# Fitting a minibinder to a bacterial histidine phosphatase family protein

A tryptophan on one of the target's helices is the most distinctive residue of this site. Around it lie small glycines and alanines, a glutamine, and loops that offer both side chains and backbone groups. The target is a bacterial histidine phosphatase family protein, and the binder is a 65-residue minibinder with three helices.

Target sequence: MAAPTAKKIMIIRHAEKPDDKGKPYGVNADGEEDKESLTTLGWQRAGALVALFDPARGPLQSTELAKPDVLFAAVVAPHAKSERPTETITPLSERLAIALNVNGKYTKGQEADVAKAALASQGAVLICWQHEDIPAIAGNIPLSNGPVPQKWPDDRFDLVWVFDLQSATGQYGFSQVPQELLAGDRATVIS

Starting binder: MKKEIEKLKRIFQQIIDDAEKGKKDGRKASKEFSEAVQKFLDENGDSSEVGIFIKKYMYELYKLL

The predicted pose of the binder on its target:
């Protein structure tokens, strides 16, 4: 395996979605109701991620985070219709003037592939994905301190998993950062 | 509804003004935006018109934080 080059890999879940009954509704980029899109709360989070990763004023609020150089979002495919990973980081993509998925287009089921592409990227990488599969992405990152949590809980939209390269070993140190962006966000990490 | 949206816009503008003066960091401003939106939704309901307004307006505000 080639030595990793990404200095930092950050992983987030896509922002808030409708429940099983389609409530509250999702809204797509055209302003239409869409069950595969973010809810109103989810769009607030997508906007707030701009302030988290590239604030207009002052330094980053969390020293564990970095302004992304590379963005991955799980792409829509016949077996994975959710637009929410793309939608979640589209405001940030526009803010940074960095197109999504320049270093590869990957969808649900390609967790090993997106991890490999992230490891081979330069600088700080941000990946936005479905919560069920984030542990599978992390399982492909060589860790100096483990383990990562086995599950990303389905009620948490408000975390960042952070992997920092330790150049002496080619392994990554794992940490978690609470986003603390919306009123209902928790300051706790998961175990 | 339009009157209540204008009230919400004024609340957002005050939050931005405070952030510009250094009285708030981005996280605090974001939480205050979120609280104002939730209060608005609790009082006025959530509809597709409301969702469109929140989506479009919030993008412009978060760029300033």
């Amino acid at each position: 395996m080639a030595a990793p080059t990404a200095k930092k890999i950050m992983i987030i879940r896509h922002a808030e979605k409708p429940d099983d009954k389609g409530k509250p509704y999702g809204v797509n980029a055209d302003g239409e109701e869409d069950k595969e899109s973010l809810t109103t709360l989810g769009w607030q989070r997508a906007g707030a991620l701009v302030a988290l990763f590239d604030p207009a004023r002052g330094p980053l609020q969390s020293t564990e985070l970095a302004k992304p150089d590379v963005l991955f979002a799980a792409v829509v495919a016949p077996h994975a219709k959710s637009e929410r990973p793309t939608e979640t980081i589209t405001p940030l993509s526009e803010r940074l003037a960095i197109a999504l998925n320049v270093n590869g287009k990957y969808t649900k089921g390609q967790e090993a592939d997106v991890a490999k592409a992230a490891l081979a990227s330069q600088g700080a990488v941000l990946i936005c994905w479905q919560h069920e599969d984030i542990p599978a992405i992390a399982g492909n990152i060589p860790l100096s301190n483990g383990p990562v949590p086995q599950k990303w809980p389905d009620d948490r939209f408000d975390l960042v998993w952070v992997f920092d390269l330790q150049s002496a070993t080619g392994q990554y140190g794992f940490s978690q950062v609470p986003q603390e962006l919306l009123a209902g966000d928790r300051a706790t990490v998961i175990s | 509804m339009k009157k209540e949206i204008e009230k919400l816009k004024r609340i957002f503008q005050q939050i931005i003004d405070d952030a510009e003066k250094g009285k708030k960091d981005g996280r605090k401003a974001s939480k205050e935006f979120s609280e104002a939106v939730q209060k608005f939704l609790d009082e006025n309901g959530d509809s597709s018109e409301v969702g469109i307004f929140i989506k479009k307006y919030m993008y412009e505000l978060y760029k300033l934080l």

Every structure and every effect on binding here is computed, not measured, and reflects how a predicted interface is judged. Replacements are always in the binder, and each design is built on and compared with the best design so far.

## Design 1: positions 34 and 65

Phenylalanine goes in place of Ser34 and methionine in place of Leu65. Predicted affinity for the target worsens sharply.

Ser34, on helix 2, lies against the target's Leu182 and hydrogen bonds to the backbone of Ala183, while the terminal Leu65 pairs backbones with the target's Ala56. The new binder has no reliable placement. A ring may be too bulky for the serine's spot, but either change could be responsible.

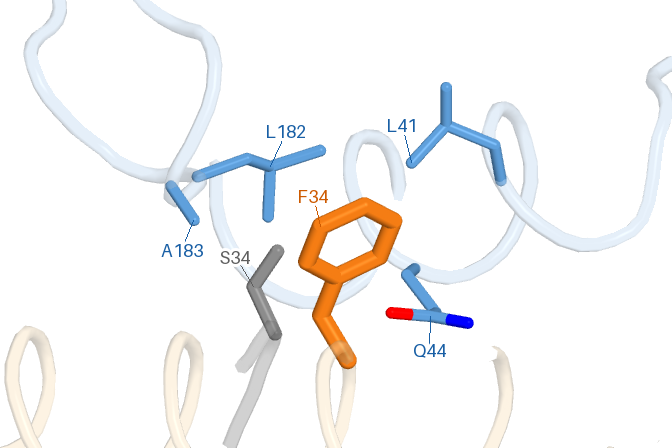
Phenylalanine in place of Ser34 near the target's Leu182 and Ala183, with the old side chain gray, the new one orange and target residues blue. Here and below, any dashes link polar atoms that lie close in one sampled model; only those that persist from model to model count as bonds in the text.

## Design 2: positions 35 and 46

Bearing leucine in place of Glu35 and isoleucine in place of Asp46, the binder is predicted to bind much less strongly.

Leu35, on helix 2, turns a marginal contact with the target's Ala183 into a firm one. Ile46, in the loop before helix 3, still touches the target's Tyr25 but cannot make the aspartate's hydrogen bond to it. That lost bond is one possible cause.

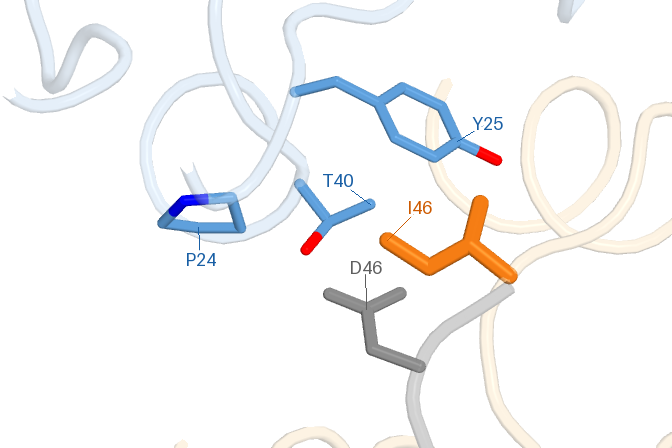
Isoleucine in place of Asp46, with the target's Pro24, Tyr25 and Thr40.

## Design 3: positions 62 and 63

If asparagine goes in place of Tyr62 and aspartate in place of Lys63, the binder is expected to bind far worse.

Tyr62, on helix 3, covers the target's Gly47 and Ala48, whose small size leaves room for a ring. Asn62 meets the target's Val50 instead and takes over a backbone hydrogen bond to Arg95 from position 63. Uncovering that flat patch plausibly contributes to the drop.

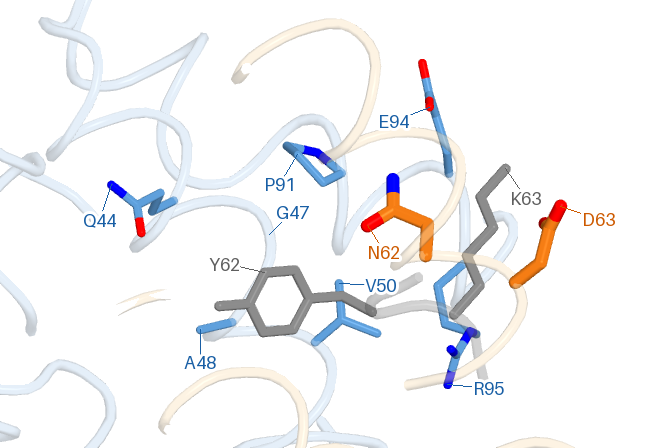
Asparagine in place of Tyr62 and aspartate in place of Lys63, with the target's Gly47, Ala48, Val50 and Arg95.

## Design 4: positions 31 and 63

The computed call for proline in place of Lys31 and arginine in place of Lys63 is a loss of binding.

Lys31, on helix 2, forms a salt bridge with the target's Glu180 and a backbone hydrogen bond with Leu181. Proline has neither a charge nor an amide hydrogen, and both links disappear. Arg63 gives up the backbone bond to the target's Arg95. The binder also shifts, and its Arg27 lets go of the target's backbone at Pro178 and Gln179.

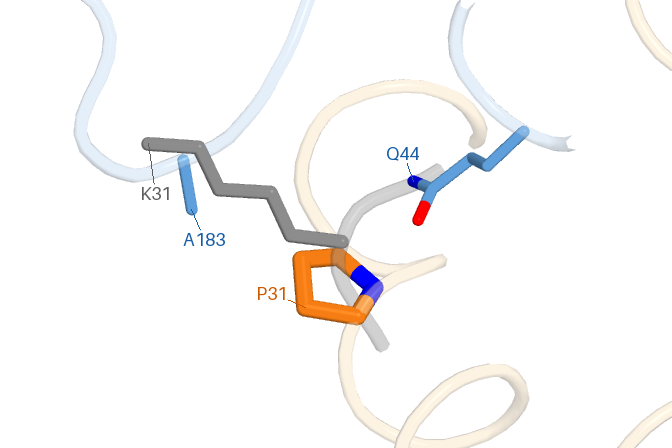
Proline in place of Lys31 near the target's Gln44 and Ala183, with the old binder overlaid on the new placement.

## Design 5: positions 27 and 46

Tyrosine in place of Arg27, together with phenylalanine in place of Asp46, has a predicted consequence for complex formation: a large loss.

Arg27, on helix 2, hydrogen bonds to the target's Ser62 and the backbone of Pro178 and Gln179. Tyr27 merely rests against the target's Gln61 and Leu181. Phe46 spreads over the target's Tyr25, Val27 and Thr40 but drops the hydrogen bond to Tyr25. Extra nonpolar contact apparently does not repay these polar links.

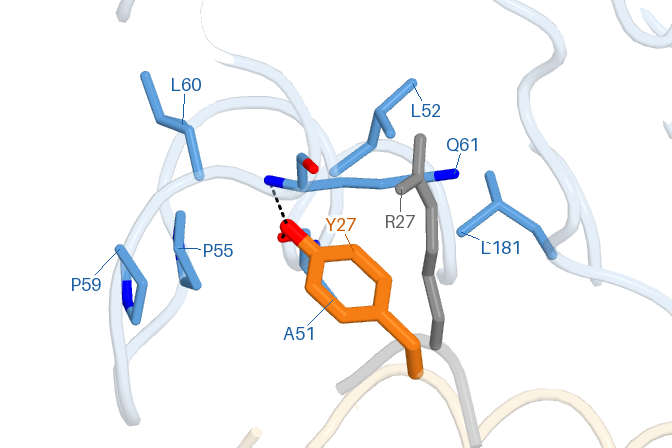
Tyrosine in place of Arg27, with the target's Gln61 and Leu181 among the residues drawn.

## Design 6: positions 33 and 35

This variant carries tryptophan in place of Phe33 and aspartate in place of Glu35, and its modelled binding is weaker than that of the best design so far.

Before and after, these helix 2 positions only graze the target's Gln44 and Ala183, respectively. The binder's Tyr59 loses touch with the target's Trp43, but the contacts offer no clear explanation.

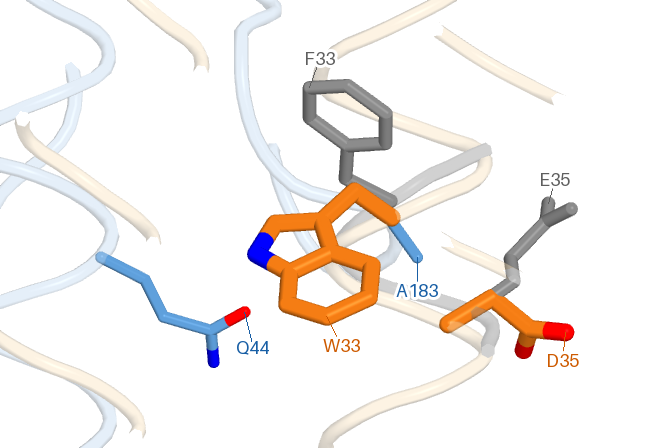
Tryptophan in place of Phe33 and aspartate in place of Glu35, with the target's Gln44 and Ala183.

## Design 7: positions 27 and 62

Histidine goes in place of Arg27 and isoleucine in place of Tyr62. Predicted affinity falls steeply.

The shorter His27 hydrogen bonds to the target's Gln61 but misses Ser62, Pro178 and Gln179. Ile62 touches the target's Gly47 and Val50 but leaves Ala48. Both positions have now featured in other large losses, though never alone.

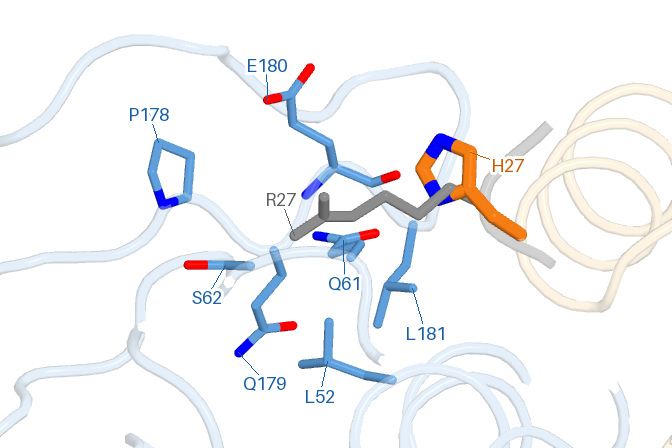
Histidine in place of Arg27, with the target's Gln61, Ser62, Pro178 and Gln179.

## Design 8: position 26

Bearing isoleucine in place of Gly26, the binder is predicted to bind more strongly.

The glycine, early in helix 2, has no lasting contact with the target. Isoleucine reaches the target's Ala51, Pro55 and Gln61, so it probably fills unused space with nonpolar surface, and it may also steady the helix. This single replacement is carried forward in the new best design so far.

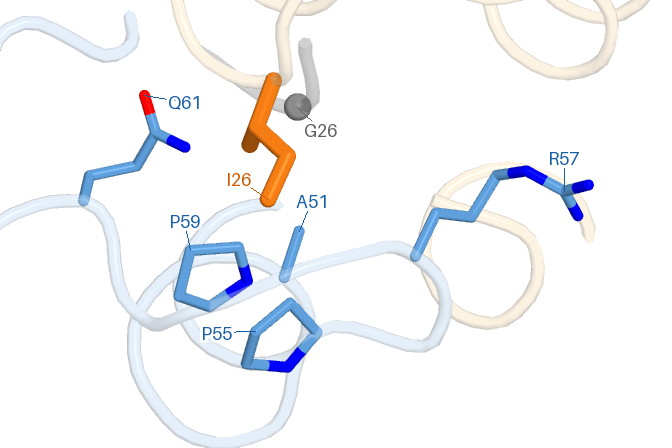
Isoleucine in place of Gly26, with the target's Ala51, Pro55 and Gln61.

## Design 9: position 33

If tyrosine goes in place of Phe33, the binder is expected to bind far worse.

Either ring only brushes the target's Gln44, so direct contacts do not explain the size of the drop. Tryptophan here was also part of a loss. Perhaps Phe33 supports the binder's own core, where a hydroxyl or a larger ring would fit poorly.

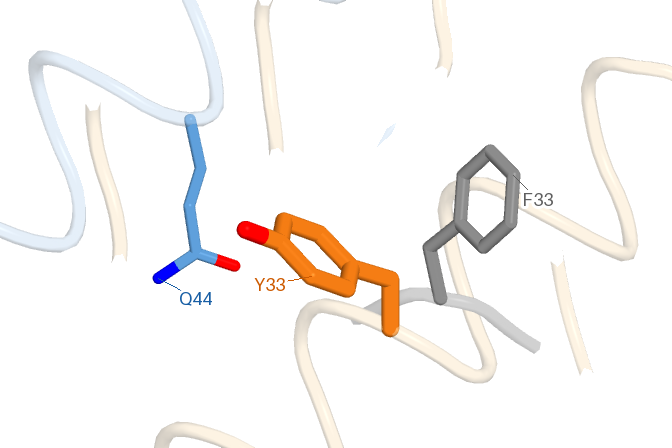
Tyrosine in place of Phe33, with the target's Gln44.

## Design 10: positions 20 and 55

The computed call for leucine in place of Glu20 and isoleucine in place of Lys55 is a gain in binding.

Leu20, on helix 1, stays against the target's Arg57 and adds a backbone hydrogen bond to it. Ile55, on helix 3, keeps the lysine's contacts with the target's Ala29 and Trp43. A nonpolar side chain may suit the tryptophan ring better, though the credit cannot be divided. Both replacements join Ile26 in the best design so far.

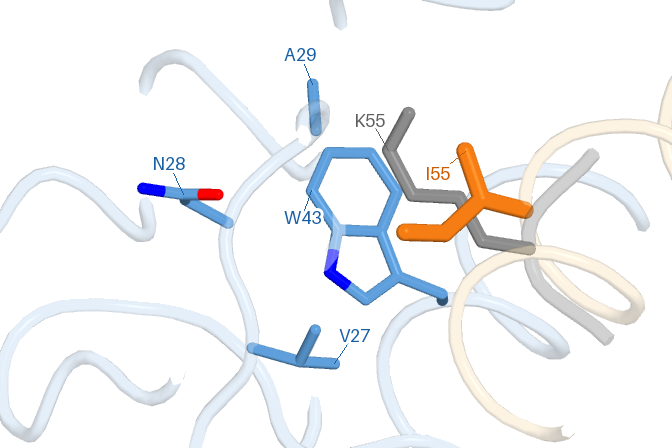
Isoleucine in place of Lys55, with the target's Ala29 and Trp43.

## Design 11: position 20

For phenylalanine in place of Leu20, the predicted effect on complex formation is a loss.

The ring still touches the target's Arg57, but the backbone hydrogen bonds to that residue from binder positions 20 and 65 vanish. New bonds form from the binder's Lys24, Asp25 and Ile26 without making up the difference. The bulkier side chain may disturb how this target loop seats.

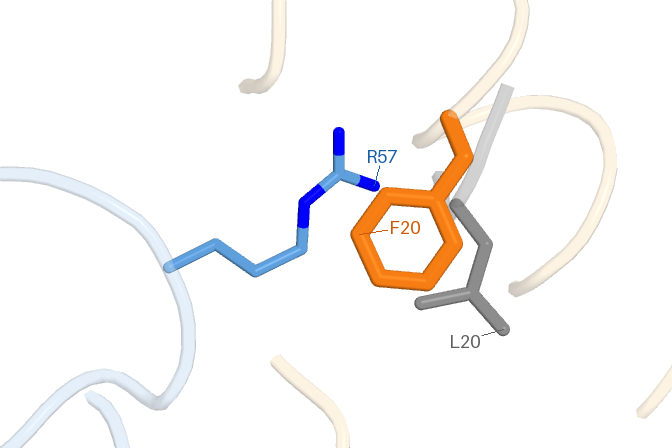
Phenylalanine in place of Leu20, with the target's Arg57.

## Design 12: positions 30 and 65

This variant has valine in place of Ser30 and serine in place of Leu65, and its modelled binding is far weaker than that of the best design so far.

Ser30, on helix 2, hydrogen bonds to the backbone of the target's Leu181, and Leu65 pairs backbones with the target's Ala56 and Arg57. The variant cannot be placed with confidence. Valine lacks the hydroxyl and serine removes the leucine's nonpolar bulk, and either might matter.

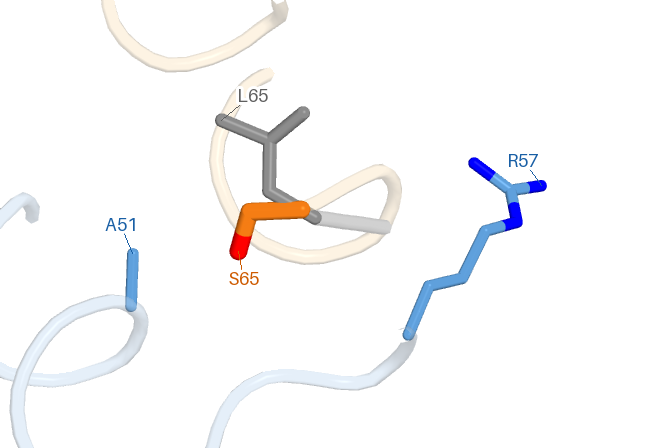
Serine in place of Leu65, with the target's Ala51 and Arg57.

## Design 13: positions 20 and 27

Phenylalanine goes in place of Leu20 and lysine in place of Arg27. Predicted affinity worsens.

Phe20 again lacks the backbone bond to the target's Arg57. Lys27 imitates much of the arginine, bonding to the target's Ser62 and Gln179 and forming a salt bridge with Glu180, though it misses Pro178. Since Phe20 alone already gives a loss, the lysine is not shown to be harmful.

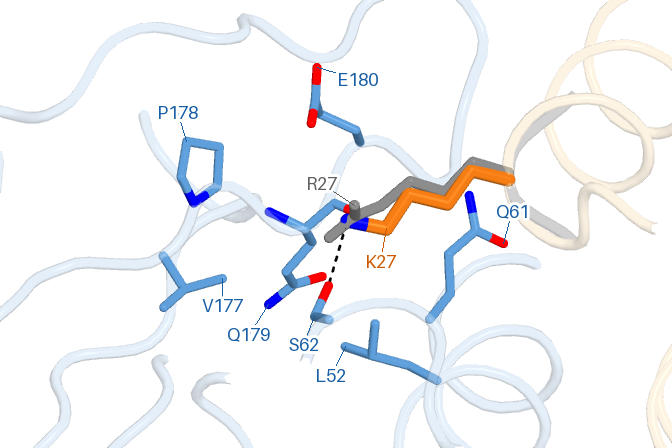
Lysine in place of Arg27, with the target's Ser62, Pro178, Gln179 and Glu180.

## Design 14: position 48

Bearing leucine in place of Ser48, the binder is predicted to bind with about the same strength.

This helix 3 position keeps its backbone hydrogen bond to the target's Tyr25, and the leucine adds contact with Tyr25, Val27 and Glu33. Those contacts may be too exposed to count for much. Ser48 stays.

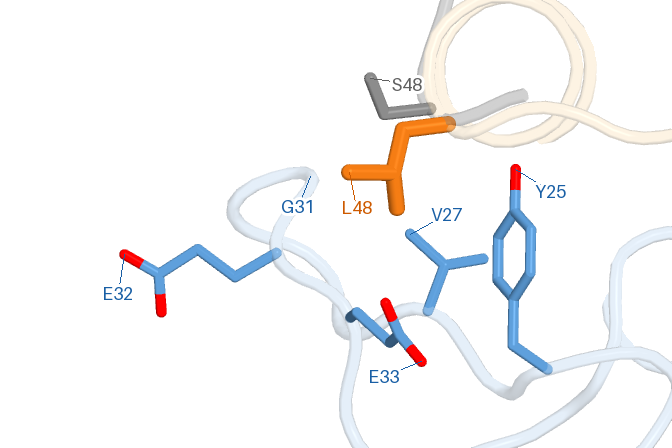
Leucine in place of Ser48, with the target's Tyr25, Val27 and Glu33.

## Design 15: positions 27 and 30

If glutamate goes in place of Arg27 and phenylalanine in place of Ser30, the binder is expected to bind far worse.

No dependable arrangement of the complex emerges. Glutamate would bring negative charge near the target's Glu180 and the backbone carbonyls that suit arginine. Phenylalanine would put a large ring where a small hydroxyl bonds to the target's Leu181. Either could be enough.

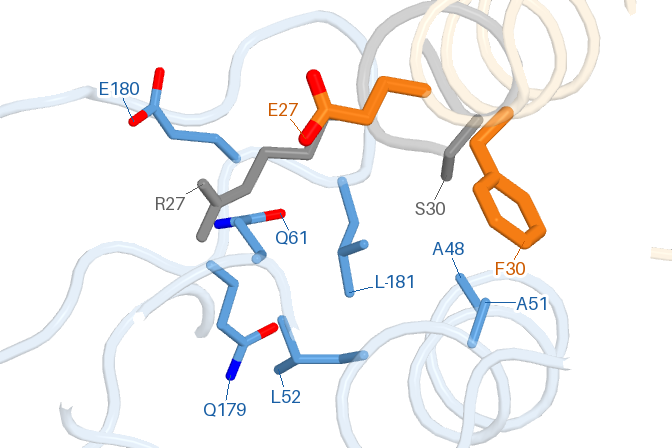
Glutamate in place of Arg27 and phenylalanine in place of Ser30, with the target's Gln179, Glu180 and Leu181.

## Design 16: positions 37 and 54

The computed call for isoleucine in place of Val37 and valine in place of Ile54 is a gain in binding.

Ile37, on helix 2, keeps the contact with the target's Gln44 and extends to its Leu41. The smaller Val54, on helix 3, still meets the target's Thr40, Trp43 and Gln44. The backbones of the binder's Ser30 and Ser34 now hydrogen bond to that glutamine, while Phe33's bond to it goes. Moving a little bulk between helices may improve the fit, and both replacements are kept.

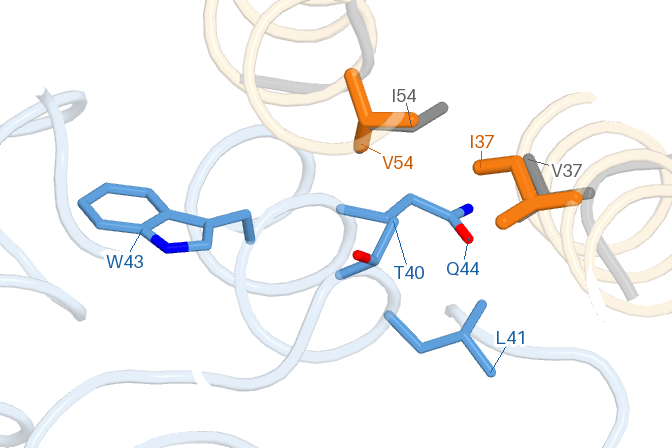
Valine in place of Ile54 and isoleucine in place of Val37, with the target's Thr40, Leu41, Trp43 and Gln44.

## What this target wants from a binder

Design 16 is the best overall, carrying Leu20, Ile26, Ile37, Val54 and Ile55. Its interface is modelled with confidence, and its predicted binding is far better than that of the starting binder.

Final binder: MKKEIEKLKRIFQQIIDDALKGKKDIRKASKEFSEAIQKFLDENGDSSEVGIFVIKYMYELYKLL

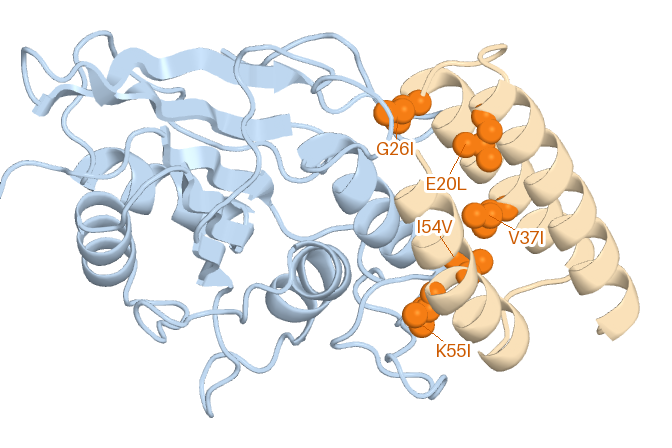
The whole final complex, with the target pale blue, the binder pale orange and the side chains that differ from the start as orange spheres.

The predictions favor medium-sized aliphatic side chains at several points of contact. Ile26, beside the target's Ala51 and Gln61, is the only gain traced to a single replacement. Binder positions 37, 54 and 55 suit branched residues around the target's Thr40, Leu41, Trp43 and Gln44, and leucine is preferred to phenylalanine at position 20, against the target's Arg57.

Along the target's loop from Pro178 to Ala183, they favor keeping the binder's polar residues: long, positive Arg27 and Lys31, and small Ser30 and Ser34, whose hydroxyls can reach the backbone. They also favor retaining Tyr62 over the target's Gly47 and Ala48, Asp46 by the target's Tyr25, and Leu65 at the tip. These preferences are less certain because they come from paired replacements.

The predictions argue against altering the ring of Phe33, putting proline at position 31, or trading hydrogen-bonding residues for bulky nonpolar ones. Added contact alone, as with Leu48, does not guarantee a predicted gain.